The binder covers a patch of a cupin domain-containing protein from Paracoccaceae, where strands bearing methionines and prolines are flanked by charged side chains and by a loop near the C-terminus. It is a 93-residue minibinder that meets this surface with two helices.

Target sequence: MPTATAVDAATLPDERWDDPARGTIRFRTLFSAPQTDSDQLTCGVAMMAEGDTFPLHSHPQAEVYFGLEGEGEVMVDGMPHRLAPGVALYIPGGAVHGVPVARAPLRWFYCFAADSFADIRYSFLFETDPRQ

Starting binder sequence: GEERVEELREALKVNIAAIFKMIKNIPILADEYEEAVEAAEAAGGSSSGSEAKKEAENKKDALESLIENLEIQKKQTKALKEVYLKAEAEVAQ

Predicted structure:
Amino acid sequence: MPTATAVDAATLPDERWDDPARGTIRFRTLFSAPQTDSDQLTCGVAMMAEGDTFPLHSHPQAEVYFGLEGEGEVMVDGMPHRLAPGVALYIPGGAVHGVPVARAPLRWFYCFAADSFADIRYSFLFETDPRQ
Amino acid sequence: GEERVEELREALKVNIAAIFKMIKNIPILADEYEEAVEAAEAAGGSSSGSEAKKEAENKKDALESLIENLEIQKKQTKALKEVYLKAEAEVAQ
């Protein structure tokens, strides 16, 4: 059984997608089994500088974004939704979403209903086989 | 092979559907922006006018973001279509 634990995002390295077609967004994973002794929730902090990209994509798991810094718009199923400090955005499982281009710096907390980031199968709109 | 062609065709359908959703929302957001501007003008320089002006700016930002993101998706979908057509031609050979 997992036990309570704390992670300071400031101590974590920036992560990026290996495939540049998945964008230039950076993130820091806070909890994801088995890297952390946790289950049922996978979460982290996403960061985009002005001009960074996070192309439209989907995954089966629902997701929450909670704004930390900056203002911007997150596309969800073809509709822009404002994200800003204190704003929570619920993204239904399977919804096509992303921040194709950040117009200004933007940071947010994200959380999936999943044990591990490895369990989240991303489908980017221009990809034909995410396993490759 | 034929499996890859089918995967590309399905991806292209999904990408085109996403584009249509964005296109359909442009007039909706444009109307919302126009309404917000009219409300800001009607409220004047009062405290409610300041709130209305911020709402109009938010609607403008949303509309501009949608248009910019639509152009990005159109470019990506065009690239995907070229990959699909090449793959389809190779199978037909």

All structures and binding effects here come from computation, and none from measurement. Each design applies swaps to the parent, the best binder so far. Target residues are labelled as such; all others are the binder's.

## Design 1: position 65

Assessed p.Ser65Asp; the binder is predicted to fall far short of the parent. Ser65, on helix 2, rests against target Glu73, while the variant has no reliable placement. Aspartate probably brings repulsion to a spot where Asp61 already sits near that same glutamate.

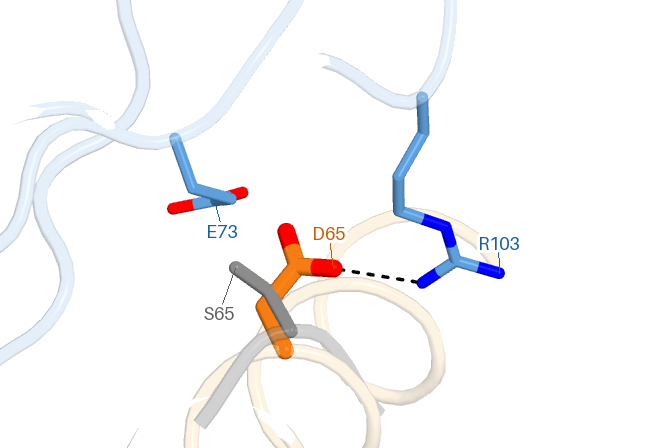
The p.Ser65Asp swap, with the old side chain gray, the new one orange, and target Glu73 and Arg103 blue. Each close-up shows one of several predicted models, with close polar atoms joined by dashes; some don't hold up in repeat predictions, and the text doesn't count them.

## Design 2: positions 15 and 62

Model output for p.Asn15His/p.Ala62Met: severely impaired binding. In the parent, Asn15 on helix 1 touches target Leu125 and hydrogen-bonds to its backbone, and Ala62 on helix 2 meets target Pro80. Both replacements are bulkier and might crowd the interface, but the variant's position is too uncertain to tell.

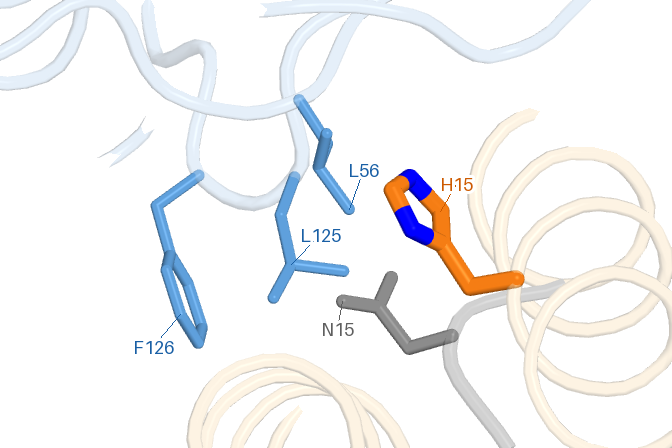
The p.Asn15His swap beside target Leu56, Leu125 and Phe126.

## Design 3: positions 73 and 76

Versus the parent, p.Gln73Ile/p.Gln76Leu is predicted to bind worse. On helix 2, Gln73 lies against target Leu56 and Gln76 against target Phe126. Hydrophobic replacements look suited to such neighbours, yet no dependable complex emerges. Branched side chains may fit less readily than flexible glutamine at one or both sites.

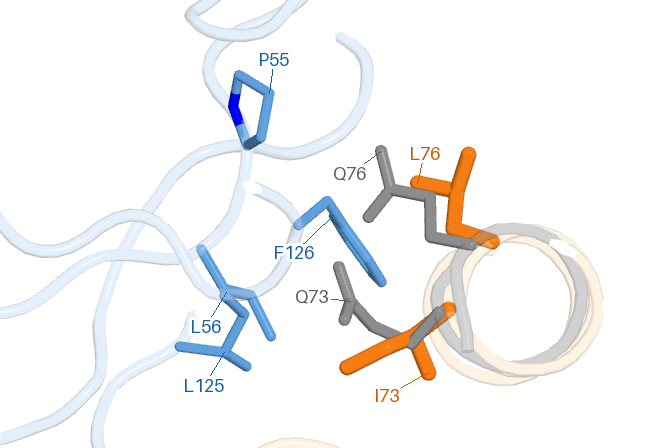
The p.Gln73Ile/p.Gln76Leu swaps with target Pro55, Leu56, Leu125 and Phe126.

## Design 4: positions 7 and 66

Assessed p.Glu7Arg/p.Leu66Tyr; the modelled binder greatly underperforms the parent. Glu7 on helix 1 has no lasting target contact, whereas Leu66 on helix 2 nestles against target Met75 and Pro80. The variant does not dock convincingly. Tyrosine may be too large and polar for that patch, though arginine could also contribute.

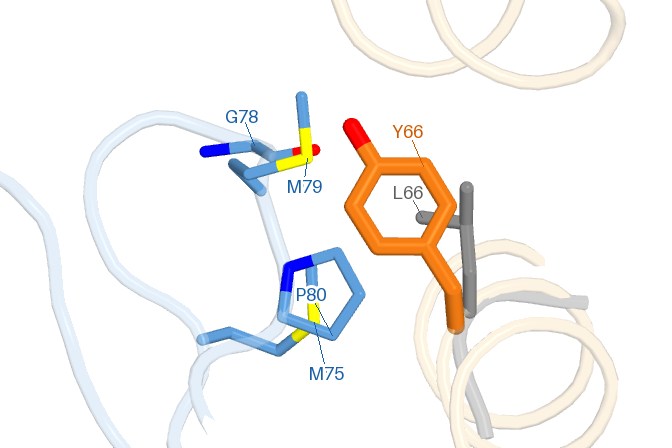
The p.Leu66Tyr swap, overlaid on the parent's pose, with target Met75, Gly78, Met79 and Pro80.

## Design 5: positions 7 and 62

Model output for p.Glu7Phe/p.Ala62Glu: greatly improved binding. Where Glu7 had no steady partner, Phe7 lies along target loop residues Glu127, Thr128, Asp129 and Pro130. Glu62 keeps alanine's contact with target Pro80 and adds a hydrogen bond to the backbone of target Arg82.

The ring plausibly supplies packing surface while removing a negative charge near an acidic loop, although the two swaps are not separated here. Both carry forward in the new parent.

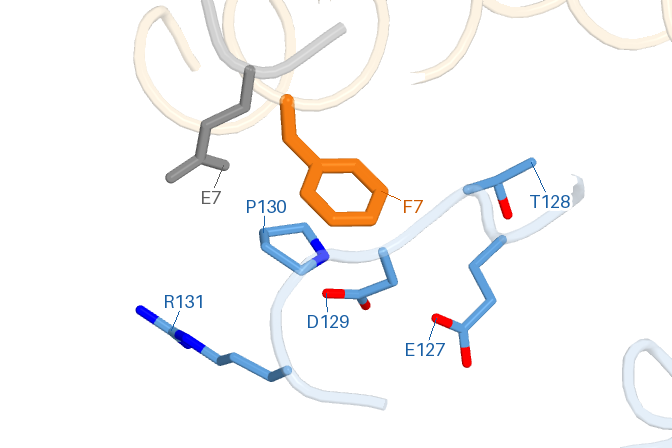
The p.Glu7Phe swap beside target residues Glu127 through Arg131.

## Design 6: positions 14 and 66

Versus the parent, p.Val14Ile/p.Leu66Ala is expected to bind far worse. Val14 on helix 1 touches target Leu125, and Leu66 covers target Met75 and Pro80. Alanine may leave a hydrophobic gap, or isoleucine may crowd the loop; without a trustworthy complex, both remain possible.

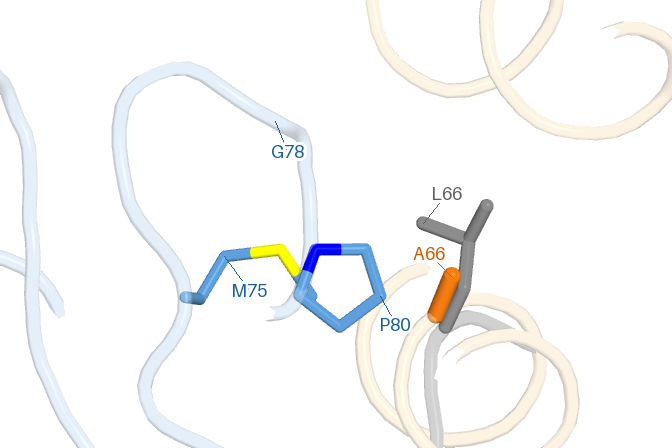
The p.Leu66Ala swap, overlaid on the parent's pose, with target Met75, Gly78 and Pro80.

## Design 7: positions 8 and 15

Assessed p.Leu8Glu/p.Asn15Ser; the binder is predicted to trail the parent badly. Leu8 on helix 1 contacts target Thr128 and Asn15 bonds to the backbone of target Leu125, but the variant's contacts are unresolved. Glutamate may be repelled by the acidic loop, and serine offers less reach and surface than asparagine.

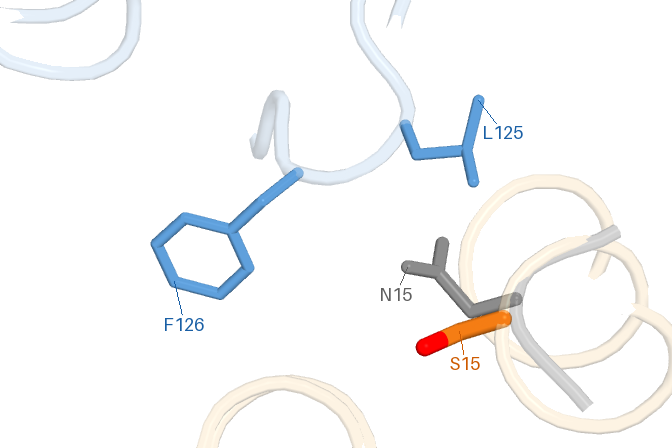
The p.Asn15Ser swap, overlaid on the parent's pose, with target Leu125 and Phe126.

## Design 8: positions 8 and 73

Model output for p.Leu8Phe/p.Gln73Met: strongly impaired binding. Leu8 sits against target Thr128, while Gln73 only grazes target Leu56 and Leu125 in this parent. No clear binding mode remains. A ring at position 8 could be too bulky, but methionine's share is unknown.

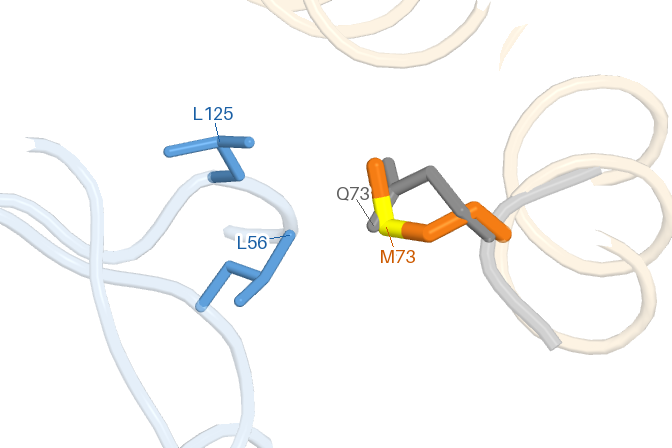
The p.Gln73Met swap, overlaid on the parent's pose, with target Leu56 and Leu125.

## Design 9: positions 7 and 8

Versus the parent, p.Phe7Glu/p.Leu8Glu is computed to bind far worse. Phe7 and Leu8 together cover the target loop from Glu127 to Pro130, and the variant cannot be placed reliably. Paired glutamates probably sacrifice that packing and repel target Glu127 and Asp129.

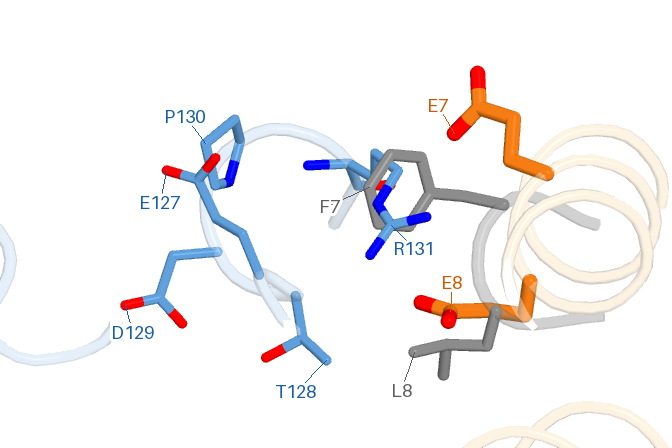
The p.Phe7Glu/p.Leu8Glu swaps beside target residues Glu127 through Arg131.

## Design 10: positions 7 and 15

Assessed p.Phe7His/p.Asn15Phe; the modelled binder underperforms the parent by a wide margin. Both original residues hold the target's C-terminal loop, and the variant's docking is uncertain. Histidine is smaller and more polar than Phe7 and may pack less well, while phenylalanine may be too large beside target Leu125.

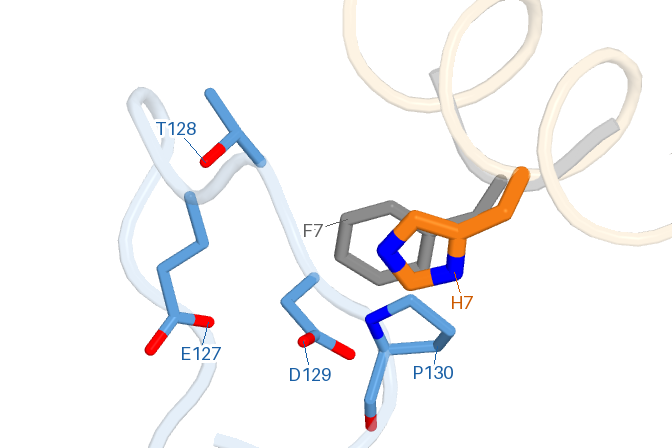
The p.Phe7His swap, overlaid on the parent's pose, with target residues Glu127 through Pro130.

## Design 11: position 72

Model output for p.Ile72Leu: sharply impaired binding. Ile72 on helix 2 fits against target strand residues Pro100 and Val101, whereas leucine yields no credible complex. These side chains match in size and differ in where they branch, suggesting that shape matters here beyond hydrophobicity.

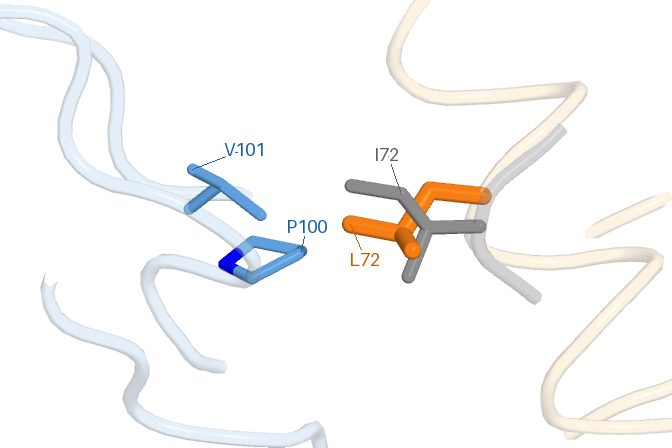
The p.Ile72Leu swap beside target Pro100 and Val101.

## Design 12: positions 7 and 15

Versus the parent, p.Phe7Leu/p.Asn15Val is predicted to bind much worse. The swaps remove the ring along target Glu127 to Pro130 and the amide bonded to target Leu125, leaving the binder's placement unsettled. Leucine may cover the loop less well, and beta-branched valine may suit the helix poorly.

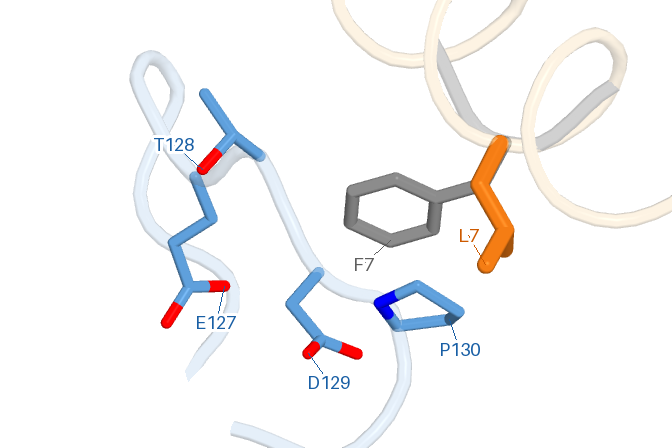
The p.Phe7Leu swap, overlaid on the parent's pose, with target residues Glu127 through Pro130.

## Design 13: position 11

Assessed p.Ala11Lys; the binder is predicted to outperform the parent. Ala11 on helix 1 scarcely reaches target Leu125 and Glu127. Lys11 hydrogen-bonds to target Ser123 and the backbone of target Phe124, and forms a salt bridge with target Glu127. Its length and positive charge appear to complement this acidic loop. This design becomes the parent.

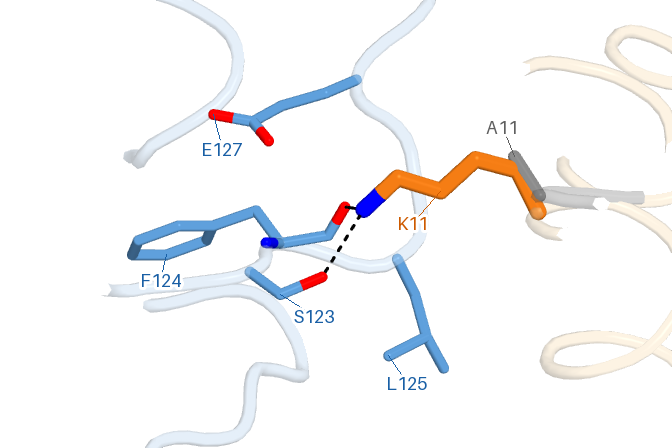
The p.Ala11Lys swap with target Ser123, Phe124, Leu125 and Glu127.

## Design 14: positions 18 and 62

Model output for p.Ala18Leu/p.Glu62Ala: improved binding. On helix 1, Ala18 only brushes target Leu125, whereas Leu18 reaches target Asp77. Ala62 gives up the backbone hydrogen bond to target Arg82 and just skims target Glu73 and Pro80, while Leu66 loses target Met75. Leucine's added packing may outweigh these losses, though neither swap is tested alone. Both carry forward.

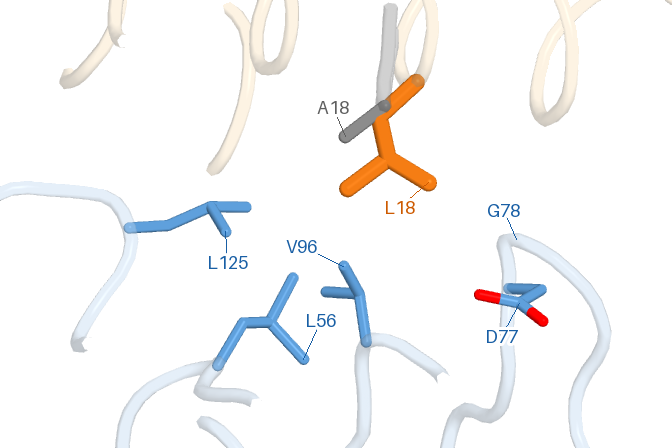
The p.Ala18Leu swap with target Leu56, Asp77, Gly78, Val96 and Leu125.

## Design 15: position 8

Versus the parent, p.Leu8Ala is expected to bind about equally well. Alanine loses leucine's contact with target Thr128, and Arg4 loses its bond to that residue's backbone. Target Glu127 also loses its packing with Phe7 and its salt bridge with Lys11. The contacts do not explain why this costs so little. The parent keeps Leu8.

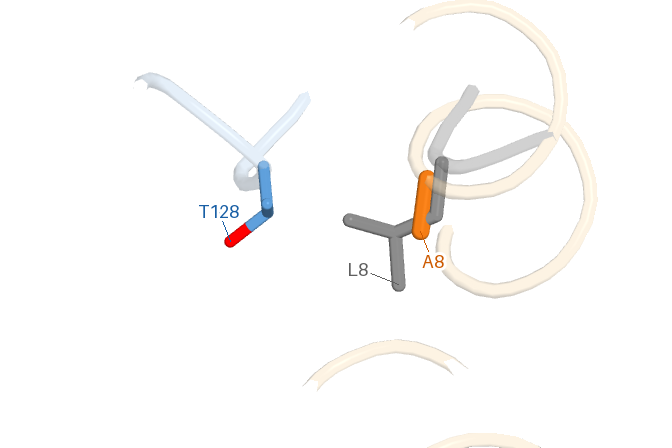
The p.Leu8Ala swap beside target Thr128.

## Design 16: positions 69 and 76

Assessed p.Asn69Asp/p.Gln76Tyr; the modelled binder underperforms the parent. Both helix 2 positions keep their partners: target Met75 and Pro100 for 69, target Phe126 for 76. Leu66 regains target Met75, but Asn58 loses its hydrogen bond to target Arg82. That loss, or the cost of setting a charge against hydrophobic residues, may account for the decline.

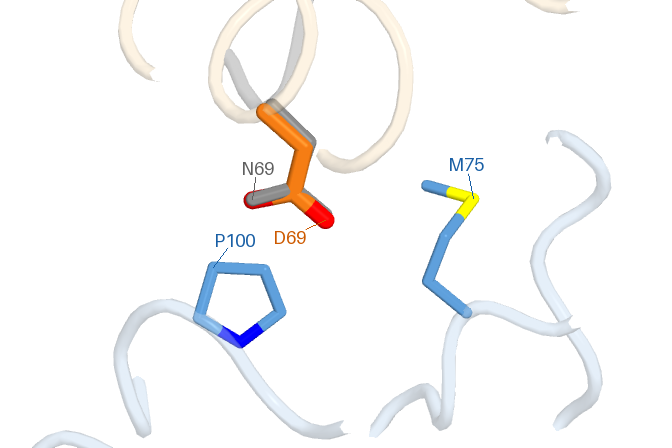
The p.Asn69Asp swap beside target Met75 and Pro100.

## Design 17: positions 11 and 15

Model output for p.Lys11Asn/p.Asn15Leu: essentially unaltered binding. Lysine's links to target Ser123, Phe124 and Glu127 disappear. Leu15 still lies against target Leu125 and Phe126, and Asn11 takes over the hydrogen bond to the backbone of target Leu125, which may compensate. Elsewhere, Leu18 gains target Gly78, Ile72 gains target Val101, and Gln73 loses target Phe126. Neither swap is kept.

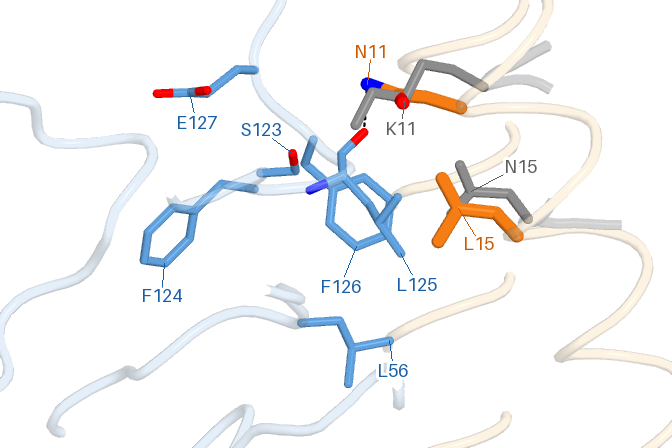
The p.Lys11Asn/p.Asn15Leu swaps with target Leu56 and Ser123 through Glu127.

## Design 18: positions 22 and 62

Versus the parent, p.Met22Tyr/p.Ala62Glu is computed to bind worse. Tyr22 on helix 1 keeps methionine's contact with target Gly78 and adds target Met75. Glu62 meets target Pro80 more fully than alanine, without its earlier bond to target Arg82. However, Leu18 loses target Asp77 and Leu29 loses target Met79, perhaps because the ring displaces helix 1.

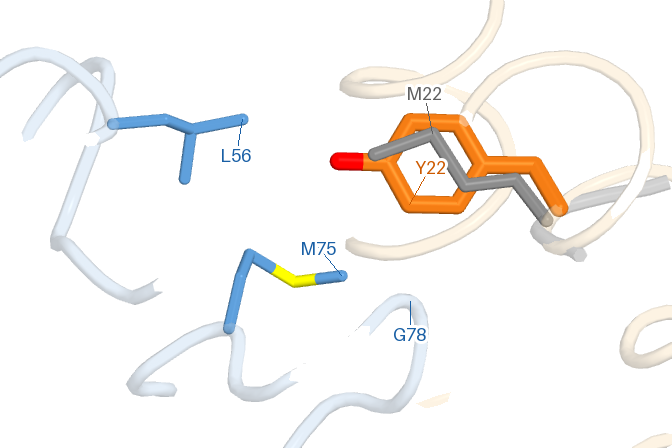
The p.Met22Tyr swap with target Leu56, Met75 and Gly78.

## Design 19: position 54

Assessed p.Lys54Arg; the binder is predicted to perform much like the parent. Lys54 on helix 2 forms a salt bridge with target Glu71 but also sits near positively charged target Arg82. Arg54 makes no persistent contact, so the lost attraction and relieved repulsion may cancel. Lys54 stays.

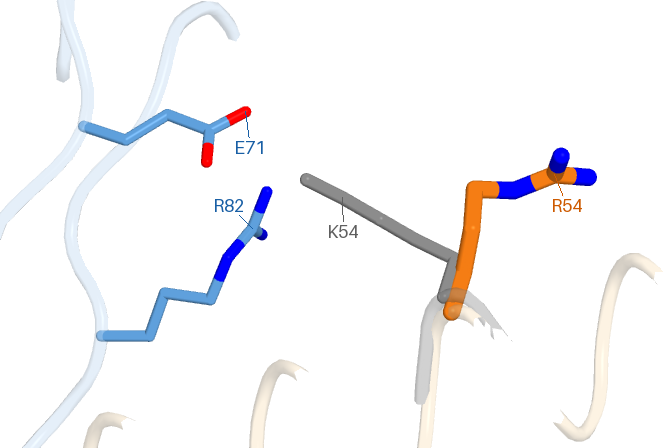
The p.Lys54Arg swap with target Glu71 and Arg82.

## What the predictions favor

Design 14 is the best overall and is predicted to bind far better than the start, from which it differs by p.Glu7Phe/p.Ala11Lys/p.Ala18Leu.

Final binder sequence: GEERVEFLREKLKVNIALIFKMIKNIPILADEYEEAVEAAEAAGGSSSGSEAKKEAENKKDALESLIENLEIQKKQTKALKEVYLKAEAEVAQ

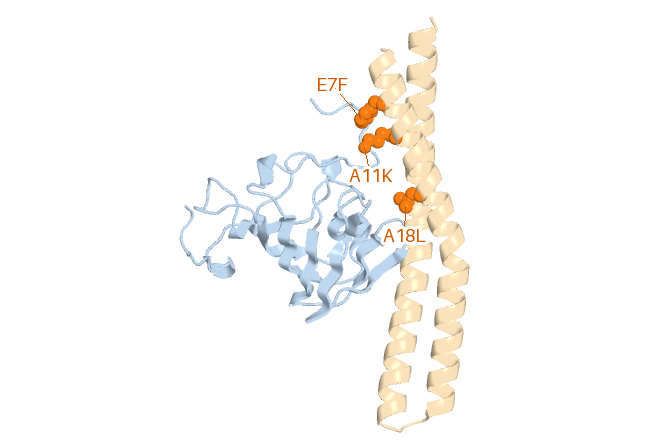
The final complex, with the target pale blue, the binder pale orange, and side chains that differ from the start as orange spheres.

Along the target's C-terminal loop, the predictions favor a hydrophobic ring at binder position 7 and a long, positive side chain at 11; of the retained swaps, only the lysine is supported in isolation. Asn15 bonds to the loop backbone, though leucine serves about as well when paired with Asn11. Position 8 accepts leucine or alanine.

Across the target's strands and neighbouring loops, they favor hydrophobic Leu18, Met22 and Leu66, small Ala62, and uncharged Ser65 and Asn69, with Gln73 and Gln76 beside target Phe126. Isoleucine is preferred to leucine at 72, although it is not a steady contact in the final complex.

The clearest things to avoid are aspartate at 65 and leucine at 72, each very costly to predicted binding by itself. Paired swaps also argue, less directly, against acids at 7, 8 and 69, against rings at 8, 15 and 22, and against a much larger or smaller side chain at 66.